Mutating a minibinder against a Pectobacterium CN hydrolase domain-containing protein

The target is a CN hydrolase domain-containing protein from Pectobacterium.

Target sequence: MIIFQPEKETLFYSKRLLHPDEMPFFKQGMQQTTVSVEGKLIVPAICYESLQPIHALEAANLGADLYVTSVAKSSNGVVRAYAHYPEIAREYDMFILMANAVGHADNFICAGQSAIWDREGKLLIQADATHEALLILDTETDKVTIIEKDLLFQS

Starting binder: QRWRRVNGILIGRIRSEADLEEARRLFDLLTEEVRRIAEELRRRFGAEAAKFLLDDWVILYEPRDDR

Here is the predicted structure of the unmutated complex.
Amino acid sequence: MIIFQPEKETLFYSKRLLHPDEMPFFKQGMQQTTVSVEGKLIVPAICYESLQPIHALEAANLGADLYVTSVAKSSNGVVRAYAHYPEIAREYDMFILMANAVGHADNFICAGQSAIWDREGKLLIQADATHEALLILDTETDKVTIIEKDLLFQS
Amino acid sequence: QRWRRVNGILIGRIRSEADLEEARRLFDLLTEEVRRIAEELRRRFGAEAAKFLLDDWVILYEPRDDR
């Protein structure tokens, strides 16, 4: 997961497990990363760990406000995520934010549909399956917005 | 283009249209930068390694201070 903070532009970095010979076949179960933004505690979740109940429980025990997932899911994977994420949002009193890719991966098509759920498991906003989009959560108002990449400017 | 395109997440305060334009600009810049990193890693370590790295990316954004 790449985390960009404009006020600290030098903090743009990729995951520490990027050593080639040690490519993370192990999930980061022993080290949990947290980030604070505007007084909100953010716990990132990567790929399959975002579907593991123990990972969500650990995020809740850290006091996470926002559970942010970075995934590459097919349509079937999105169906499973849409069933799972509202449940953990309600159970652990967290916003859930899923960033899913669009377009071709090596052997499947990423189905997009990036989304934000509130602490009650309510779907607040949903991107489509094919367009690149930026999903925005305002930390002061909890208001959600979508910006679609390039299509609005090119039309 | 040759591979999956990104939906990003921005977490922060959006106070004005200028903040939205900055968010859009940052989305474009970071998408391009991640694509460049992916190309280099794929060239260096093969598609399987680059796949793992790219599956783990999200854009987080704090708004500028009010100046």

All structures and changes in binding described here are computed predictions, and none has been measured.

1. The first round is p.Arg13Lys/p.Leu30Ile. Binder Arg13, in a loop, forms salt bridges with target Glu38 and Glu140, while Leu30, in the first helix, rests on target Phe4. There is reason to expect that this pair makes binding neither stronger nor weaker, so the starting design remains the reference. Lys13 keeps the bridge to target Glu38 and Ile30 still meets target Phe4. Preserving charge and hydrophobicity probably explains the tolerance.

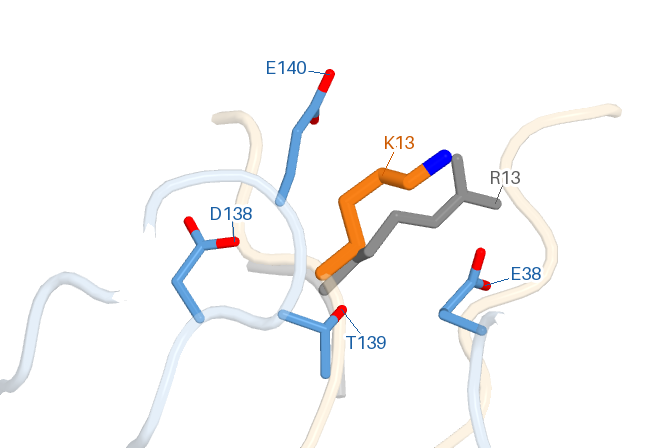
Close-up of p.Arg13Lys by target Glu38 and Glu140, with the old side chain gray, the new one orange and target residues blue. The close-ups each come from a single predicted structure, whose polar contacts are dashed; the text goes by what most predictions agree on, which may be fewer bonds.

2. Next comes p.Val34Ala/p.Ile59Val. Binder Val34, in the first helix, lies against target Ile2, which Ile59 in the second strand only grazes. With both shortened, the modelled binder appears to bind just as tightly, and the reference stays. Ala34 makes little contact, but Val59 settles against target Phe4, perhaps offsetting the loss.

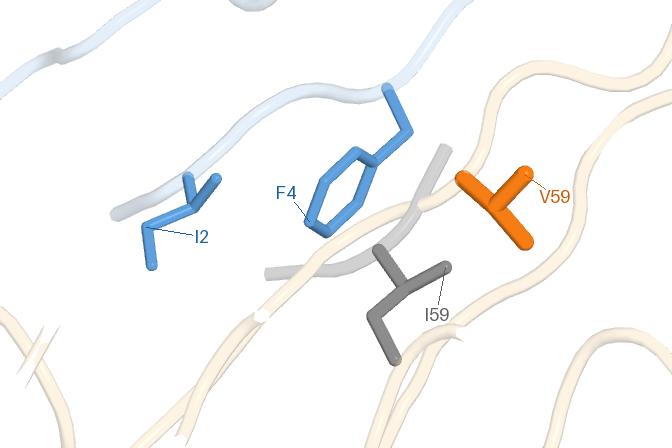
p.Ile59Val with target Ile2 and Phe4.

3. In p.Arg4Gln/p.Phe27Lys/p.Asp55Thr, binder loop residue Arg4 starts against target Ala72, Ala101 and Cys110, with a backbone hydrogen bond to His104. Helical Phe27 covers target Glu132, Ala133, Leu134 and Lys149, and loop residue Asp55 skims target Ser70. The prediction is that this variant binds far less strongly than the reference, and it is dropped. No reliable bound structure emerges. I suspect Lys27, which puts a charge where a ring covered a partly hydrophobic surface, but the mutations cannot be separated.

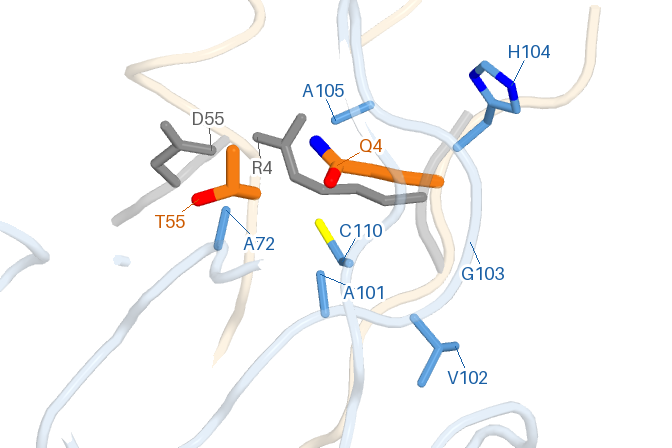
p.Arg4Gln/p.Asp55Thr near target Ala72, Ala101, His104 and Cys110.

4. Now take p.Trp3Val/p.Leu60Tyr. Binder Trp3, in the N-terminal loop, brushes target His104, and Leu60 in the second strand contacts target Ile3. The computed outcome is no real change in binding, so neither is kept. Val3 is equally peripheral, and Tyr60 leans on target Phe4 instead. Binder Asp55 gains hydrogen bonds while Trp57 loses one, so the rearrangements may roughly cancel.

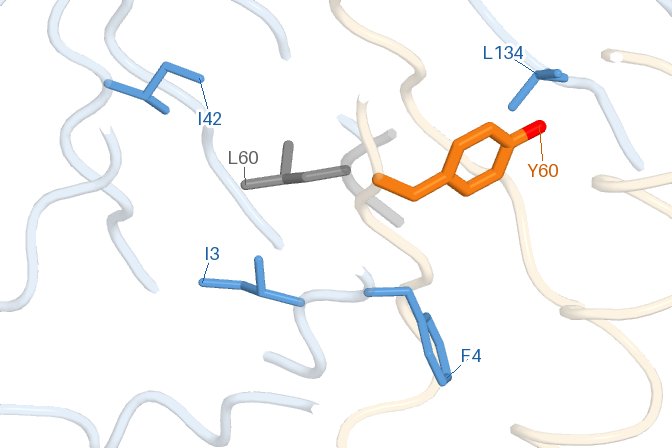
p.Leu60Tyr with target Ile3, Phe4, Ile42 and Leu134.

5. The mutation p.Leu30Tyr replaces a binder helix leucine that sits against target Phe4. In this variant the interaction is predicted to be strengthened, and it becomes the reference. Tyr30 has the same partner, and binder Arg13 actually loses its salt bridge to target Glu140. The contacts alone do not explain the gain, though a broad ring may cover the target's phenylalanine better than leucine or isoleucine can.

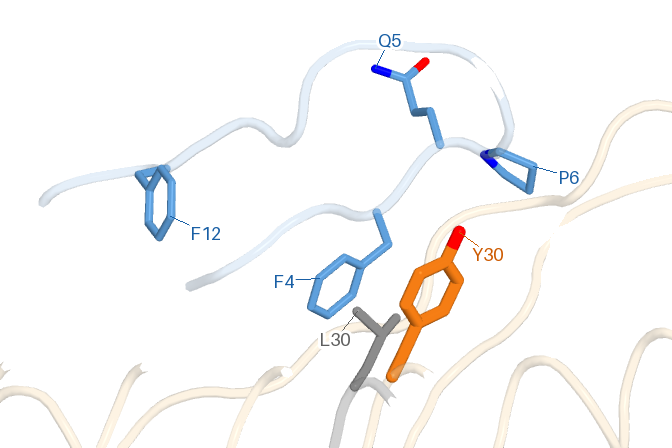
p.Leu30Tyr among target Phe4, Gln5, Pro6 and Phe12.

6. This round combines p.Arg13Glu/p.Ile14Phe/p.Phe52Tyr. In the binder, Arg13 pairs with target Glu38, its loop neighbor Ile14 touches target Ile136, and Phe52 in the second helix touches target Glu22. What happens to predicted binding is that it drops sharply, and the variant is discarded. Phe14 adds contact with target Asp138 and Tyr52 has no lasting partner. Glu13 now faces target Glu38 and Glu140, and binder Arg15 loses its bridge to the latter. Charge repulsion is the likeliest cause, since lysine was tolerated here.

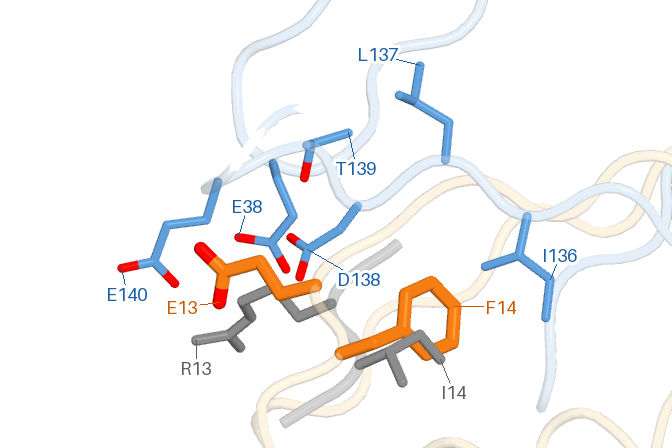
p.Arg13Glu/p.Ile14Phe beside target Glu38, Ile136, Asp138 and Glu140.

7. The set p.Asn7Leu/p.Ile9Trp/p.Phe27Met alters the binder's first strand and first helix. Asn7 hydrogen bonds to target Ser114 and the backbone of Asn100 and Ala133, Ile9 nestles against target Leu97 and Ala99, and Phe27 covers the patch around target Leu134. There is reason to expect much weaker binding, so the reference stands. The complex can no longer be modelled with confidence. Leucine cannot make those side-chain hydrogen bonds, tryptophan may be too bulky, and methionine lacks a ring; any of these could be responsible.

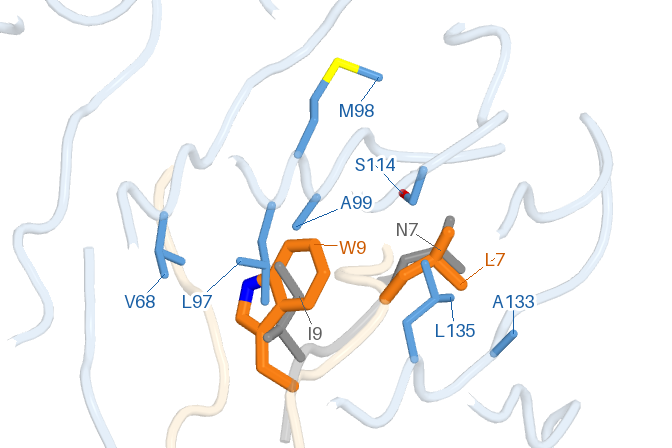
p.Asn7Leu/p.Ile9Trp with target Leu97, Ala99, Ser114 and Ala133.

8. The single mutation p.Trp3Arg revisits the binder loop residue that skims target His104. With arginine, the binder appears in the model to bind just as tightly, and the mutation is not retained. Arg3 makes similarly faint contact, suggesting that this side chain contributes little.

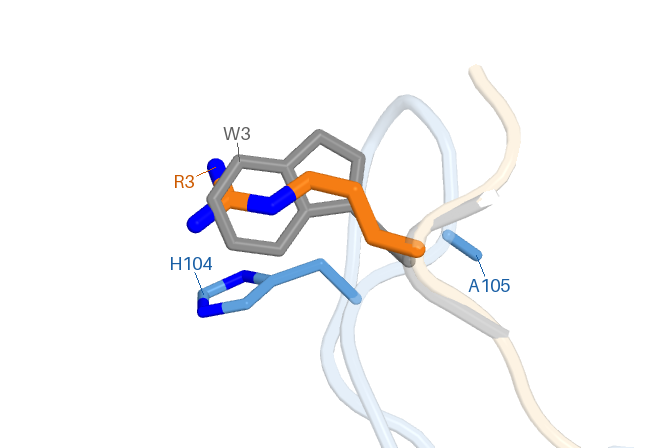
p.Trp3Arg near target His104 and Ala105.

9. For p.Arg4Asp/p.Lys51Asn, binder Arg4 currently touches target Ala101, and Lys51 in the second helix just reaches target Asp106. It seems from the prediction that the variant binds about as strongly as the reference, which is unchanged. Asp4 lies against target His104, while Asn51 stays marginal. Tolerating a charge reversal suggests that position 4 does not need to be positive.

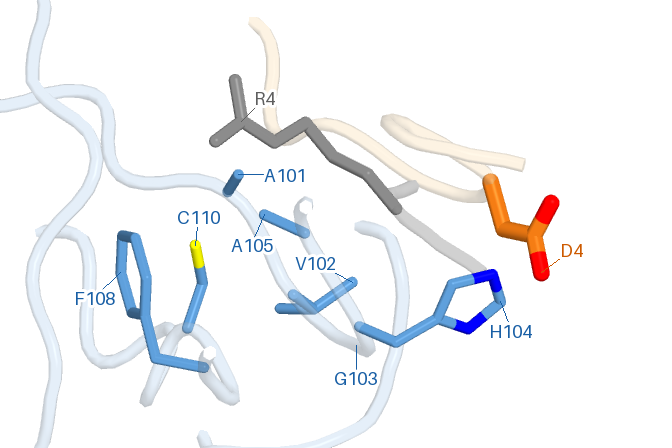
p.Arg4Asp with target Ala101, Val102, His104 and Cys110.

10. The pair p.Val6Pro/p.Asn7Asp sits where the binder's first strand begins. Val6 hardly meets target Glu132, while Asn7 bonds to target Asn100, Ser114 and Ala133. The predicted outcome is a gain in binding, making this the new reference. Pro6 makes only light contacts. Asp7 still hydrogen bonds to target Ser114 and Ala133, and now pairs backbone to backbone with Asn100. Proline may stiffen the strand entrance while aspartate preserves its polar anchoring, but neither is tested alone.

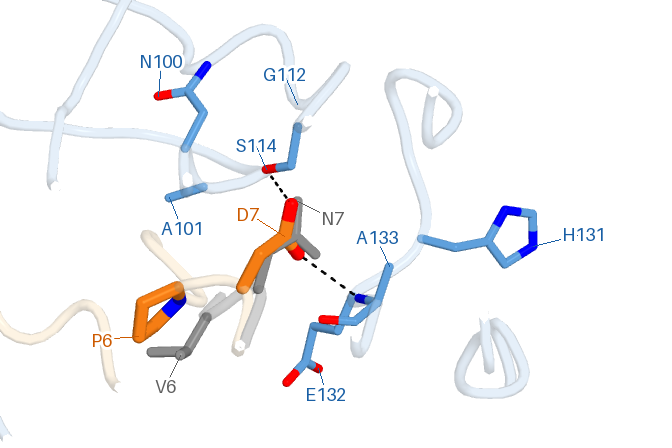
p.Val6Pro/p.Asn7Asp with target Asn100, Ser114, Glu132 and Ala133.

11. Next is p.Trp3Asn/p.Asp7Ser/p.Asp56Asn. Binder Trp3 now rests on target His104, Asp7 holds the bonds just described, and loop residue Asp56 hydrogen bonds to target Ser70 and the Ile2 backbone. In this variant the computed interaction is strengthened, and all three carry forward. Asn3 hydrogen bonds to the target His104 backbone, and Ser7 bonds to target Asn100 and Ser114. Asn56 keeps the old bonds and adds others to the backbone of target Val71 and Ala99. That is a plausible source of the gain, because an amide can donate hydrogen bonds where a carboxylate cannot.

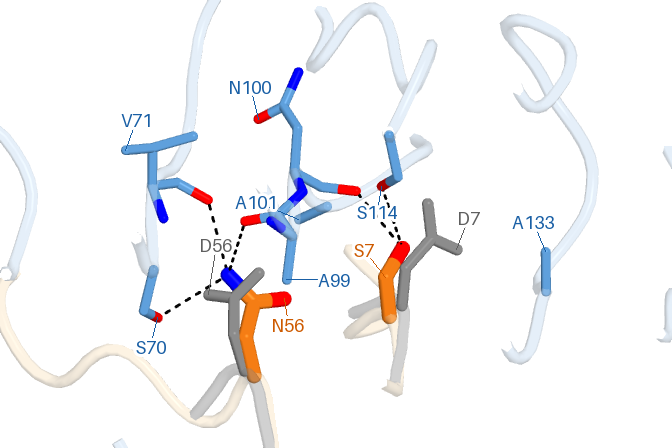
p.Asp7Ser/p.Asp56Asn among target Ser70, Val71, Ala99, Asn100 and Ser114.

12. With p.Ile9Glu/p.Tyr30Lys, the binder residues replaced are Ile9, against target Leu97 and Ala99, and Tyr30, against target Phe4. The modelled binder appears to bind far less tightly, and the pair is rejected. There is no trustworthy placement on the target. Both mutations put a charge on a hydrophobic contact, where shedding water is costly, so either could account for this.

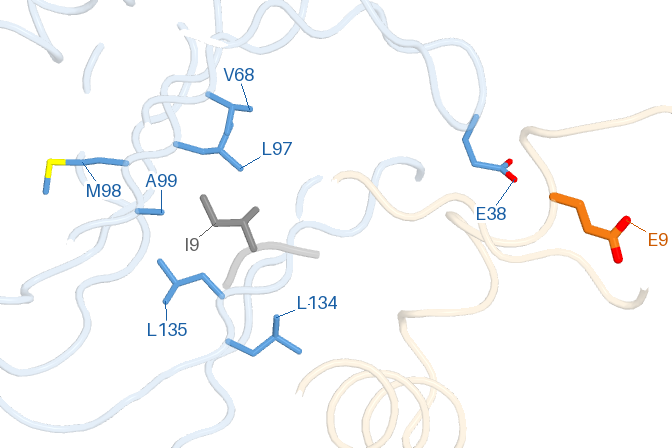
p.Ile9Glu near target Val68, Leu97 and Ala99, with the variant laid onto the earlier design's pose.

13. In p.Phe52Ala/p.Trp57Phe, binder Phe52 by now has no persistent target partner, while Trp57 in the second strand touches target Ile2, Phe4 and Leu134. It seems that the variant binds more strongly in the prediction, and it takes over as the reference. Ala52 also lacks a partner, and Phe57 keeps only target Ile2 and Phe4. Nearby, binder Leu53 gains contact with target Ile2, and Leu54 with target Cys47. Less bulk may let this segment seat more closely, though the credit cannot be divided.

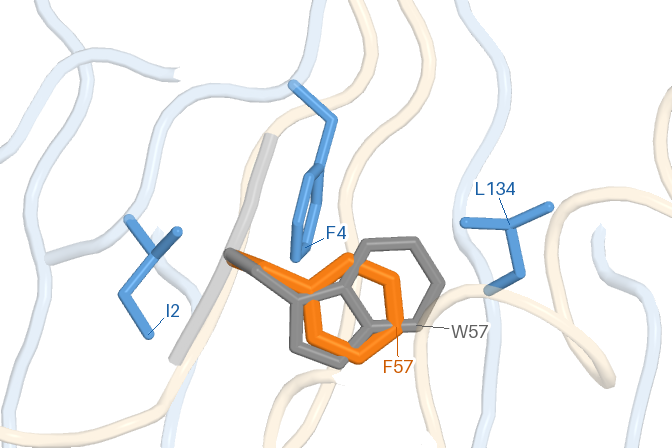
p.Trp57Phe with target Ile2, Phe4 and Leu134.

14. Here the mutations are p.Arg4Ala/p.Ser7Asn/p.Leu41Val. Binder Arg4 touches target Ala101 and Cys110, Ser7 bonds to target Asn100 and Ser114, and Leu41 in the first helix meets target Phe25. The predicted outcome is no real change in binding, so none is adopted. Ala4 retains a backbone hydrogen bond to target His104, Asn7 still bonds to target Ser114, and Val41 loses steady contact. The lost side-chain contacts are probably minor.

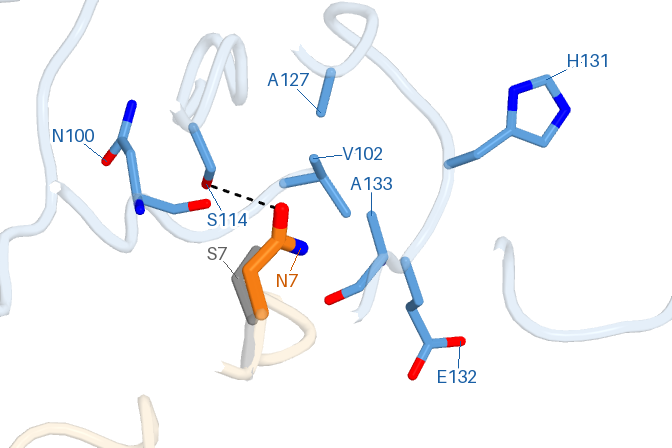
p.Ser7Asn with target Asn100, Ser114 and Ala133.

15. Now p.Ser7Asn is tried alone, replacing the binder serine that bonds to target Asn100 and Ser114. The modelled interaction is preserved, and the reference keeps serine. Asn7 trades the bond to target Asn100 for packing against Asn100, Ser114 and Ala133, while keeping the Ser114 bond. Either small polar residue seems adequate.

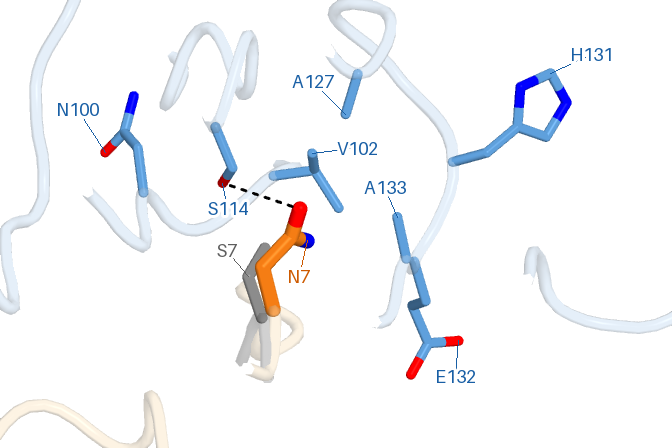
p.Ser7Asn beside target Asn100, Ser114, Glu132 and Ala133.

16. The pair p.Ser7Asn/p.Glu62Thr repeats that exchange and replaces binder Glu62, a loop residue close to the like-charged target Glu38. Predicted binding stays put, as does the reference. Thr62 hydrogen bonds to target Glu38, while Asn7 keeps its packing but shows no bond to target Ser114. These effects may cancel, or the repulsion may have been mild to begin with.

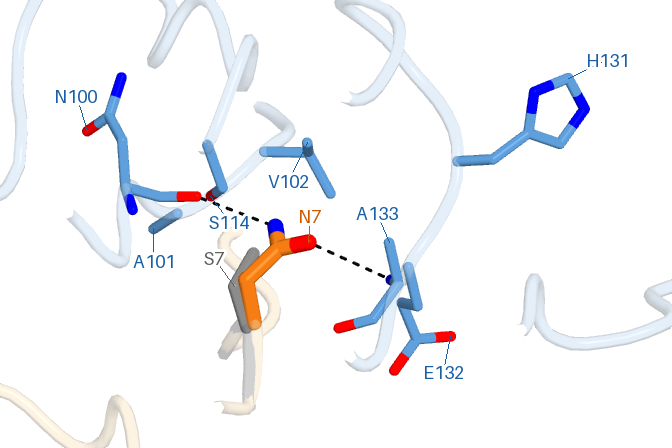
p.Ser7Asn among target Asn100, Ala101, Ser114 and Ala133.

17. The mutation p.Phe45Tyr adds a hydroxyl to a ring in the binder's first helix that touches target Glu22. There is reason to expect binding that is neither stronger nor weaker, and it is not kept. Tyr45 contacts target Phe25 instead, apparently an even trade.

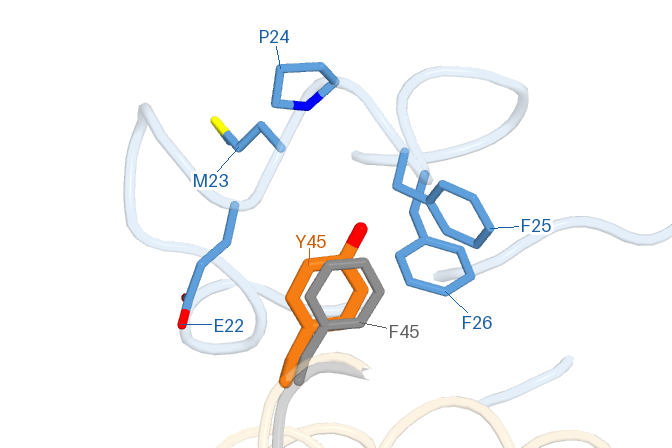
p.Phe45Tyr near target Glu22, Phe25 and Phe26.

18. In p.Asn3Arg/p.Phe45Tyr, binder Asn3 starts against target His104 and Phe45 against target Glu22. The binder appears to bind just as tightly in the prediction, leaving the reference in place. Arg3 only brushes target Val102 and His104, and Tyr45 has no consistent partner this time. Neither side chain looks essential.

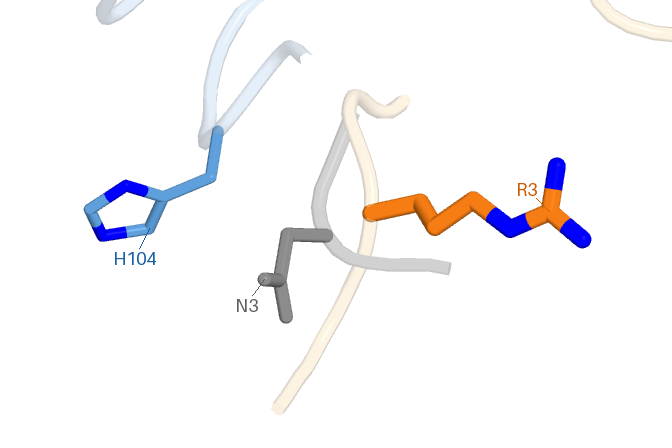
p.Asn3Arg beside target His104.

19. The set p.Asn3Thr/p.Val58Tyr/p.Tyr61Leu changes binder Asn3, against target His104, and two residues of the second strand. Val58 touches target Met1 and makes backbone hydrogen bonds with Ile2 and Phe4, while Tyr61 grazes target Val37 and Glu38. The variant is predicted to bind much less strongly than the reference and is dropped. The binder shifts, all three new residues make only faint contact, and the backbone bonds at position 58 disappear. Binder Ile11 also loses target Leu97. Tyr58 may be too large for the strand pairing, though it is not isolated.

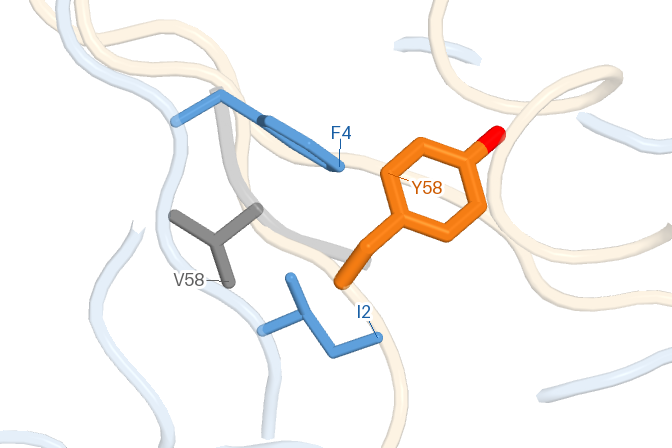
p.Val58Tyr with target Ile2 and Phe4, the old binder laid onto the new pose.

The best design overall comes from round 13 and is predicted to bind far better than the start, with a confidently modelled interface. It carries p.Trp3Asn/p.Val6Pro/p.Asn7Ser/p.Leu30Tyr/p.Phe52Ala/p.Asp56Asn/p.Trp57Phe.

Final binder: QRNRRPSGILIGRIRSEADLEEARRLFDLYTEEVRRIAEELRRRFGAEAAKALLDNFVILYEPRDDR

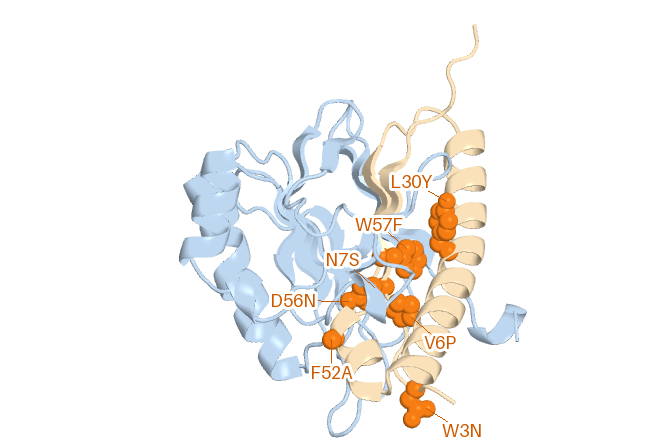
The whole final complex, with the target pale blue, the binder pale orange and side chains that differ from the start as orange spheres.

The predictions favor a binder that pairs two strands with the target's backbone. Binder Gly8, Leu10 and Gly12 follow target Ala133 to Thr139, while Asn56, Val58 and Leu60 follow target Ile2 to Phe4. Branched hydrophobic residues suit binder positions 9 and 11, beside target Leu97. Aromatic rings are favored at binder 30 and 57, against target Phe4, and at 27, over target Leu134, although only Tyr30's benefit is shown in isolation.

The favored polar residues are serine, asparagine or aspartate at binder 7, near target Ser114, asparagine at 56, near target Ser70, and a positive charge at 13, facing target Glu38 and Glu140. Binder positions 3, 4 and 45 look permissive, and alanine suffices at 52.

The predictions argue against charges at binder 9, 27 or 30, an acid at 13, leucine at 7, and large rings at 9 or 58. Each of these warnings comes from a variant with several mutations, so each remains an inference.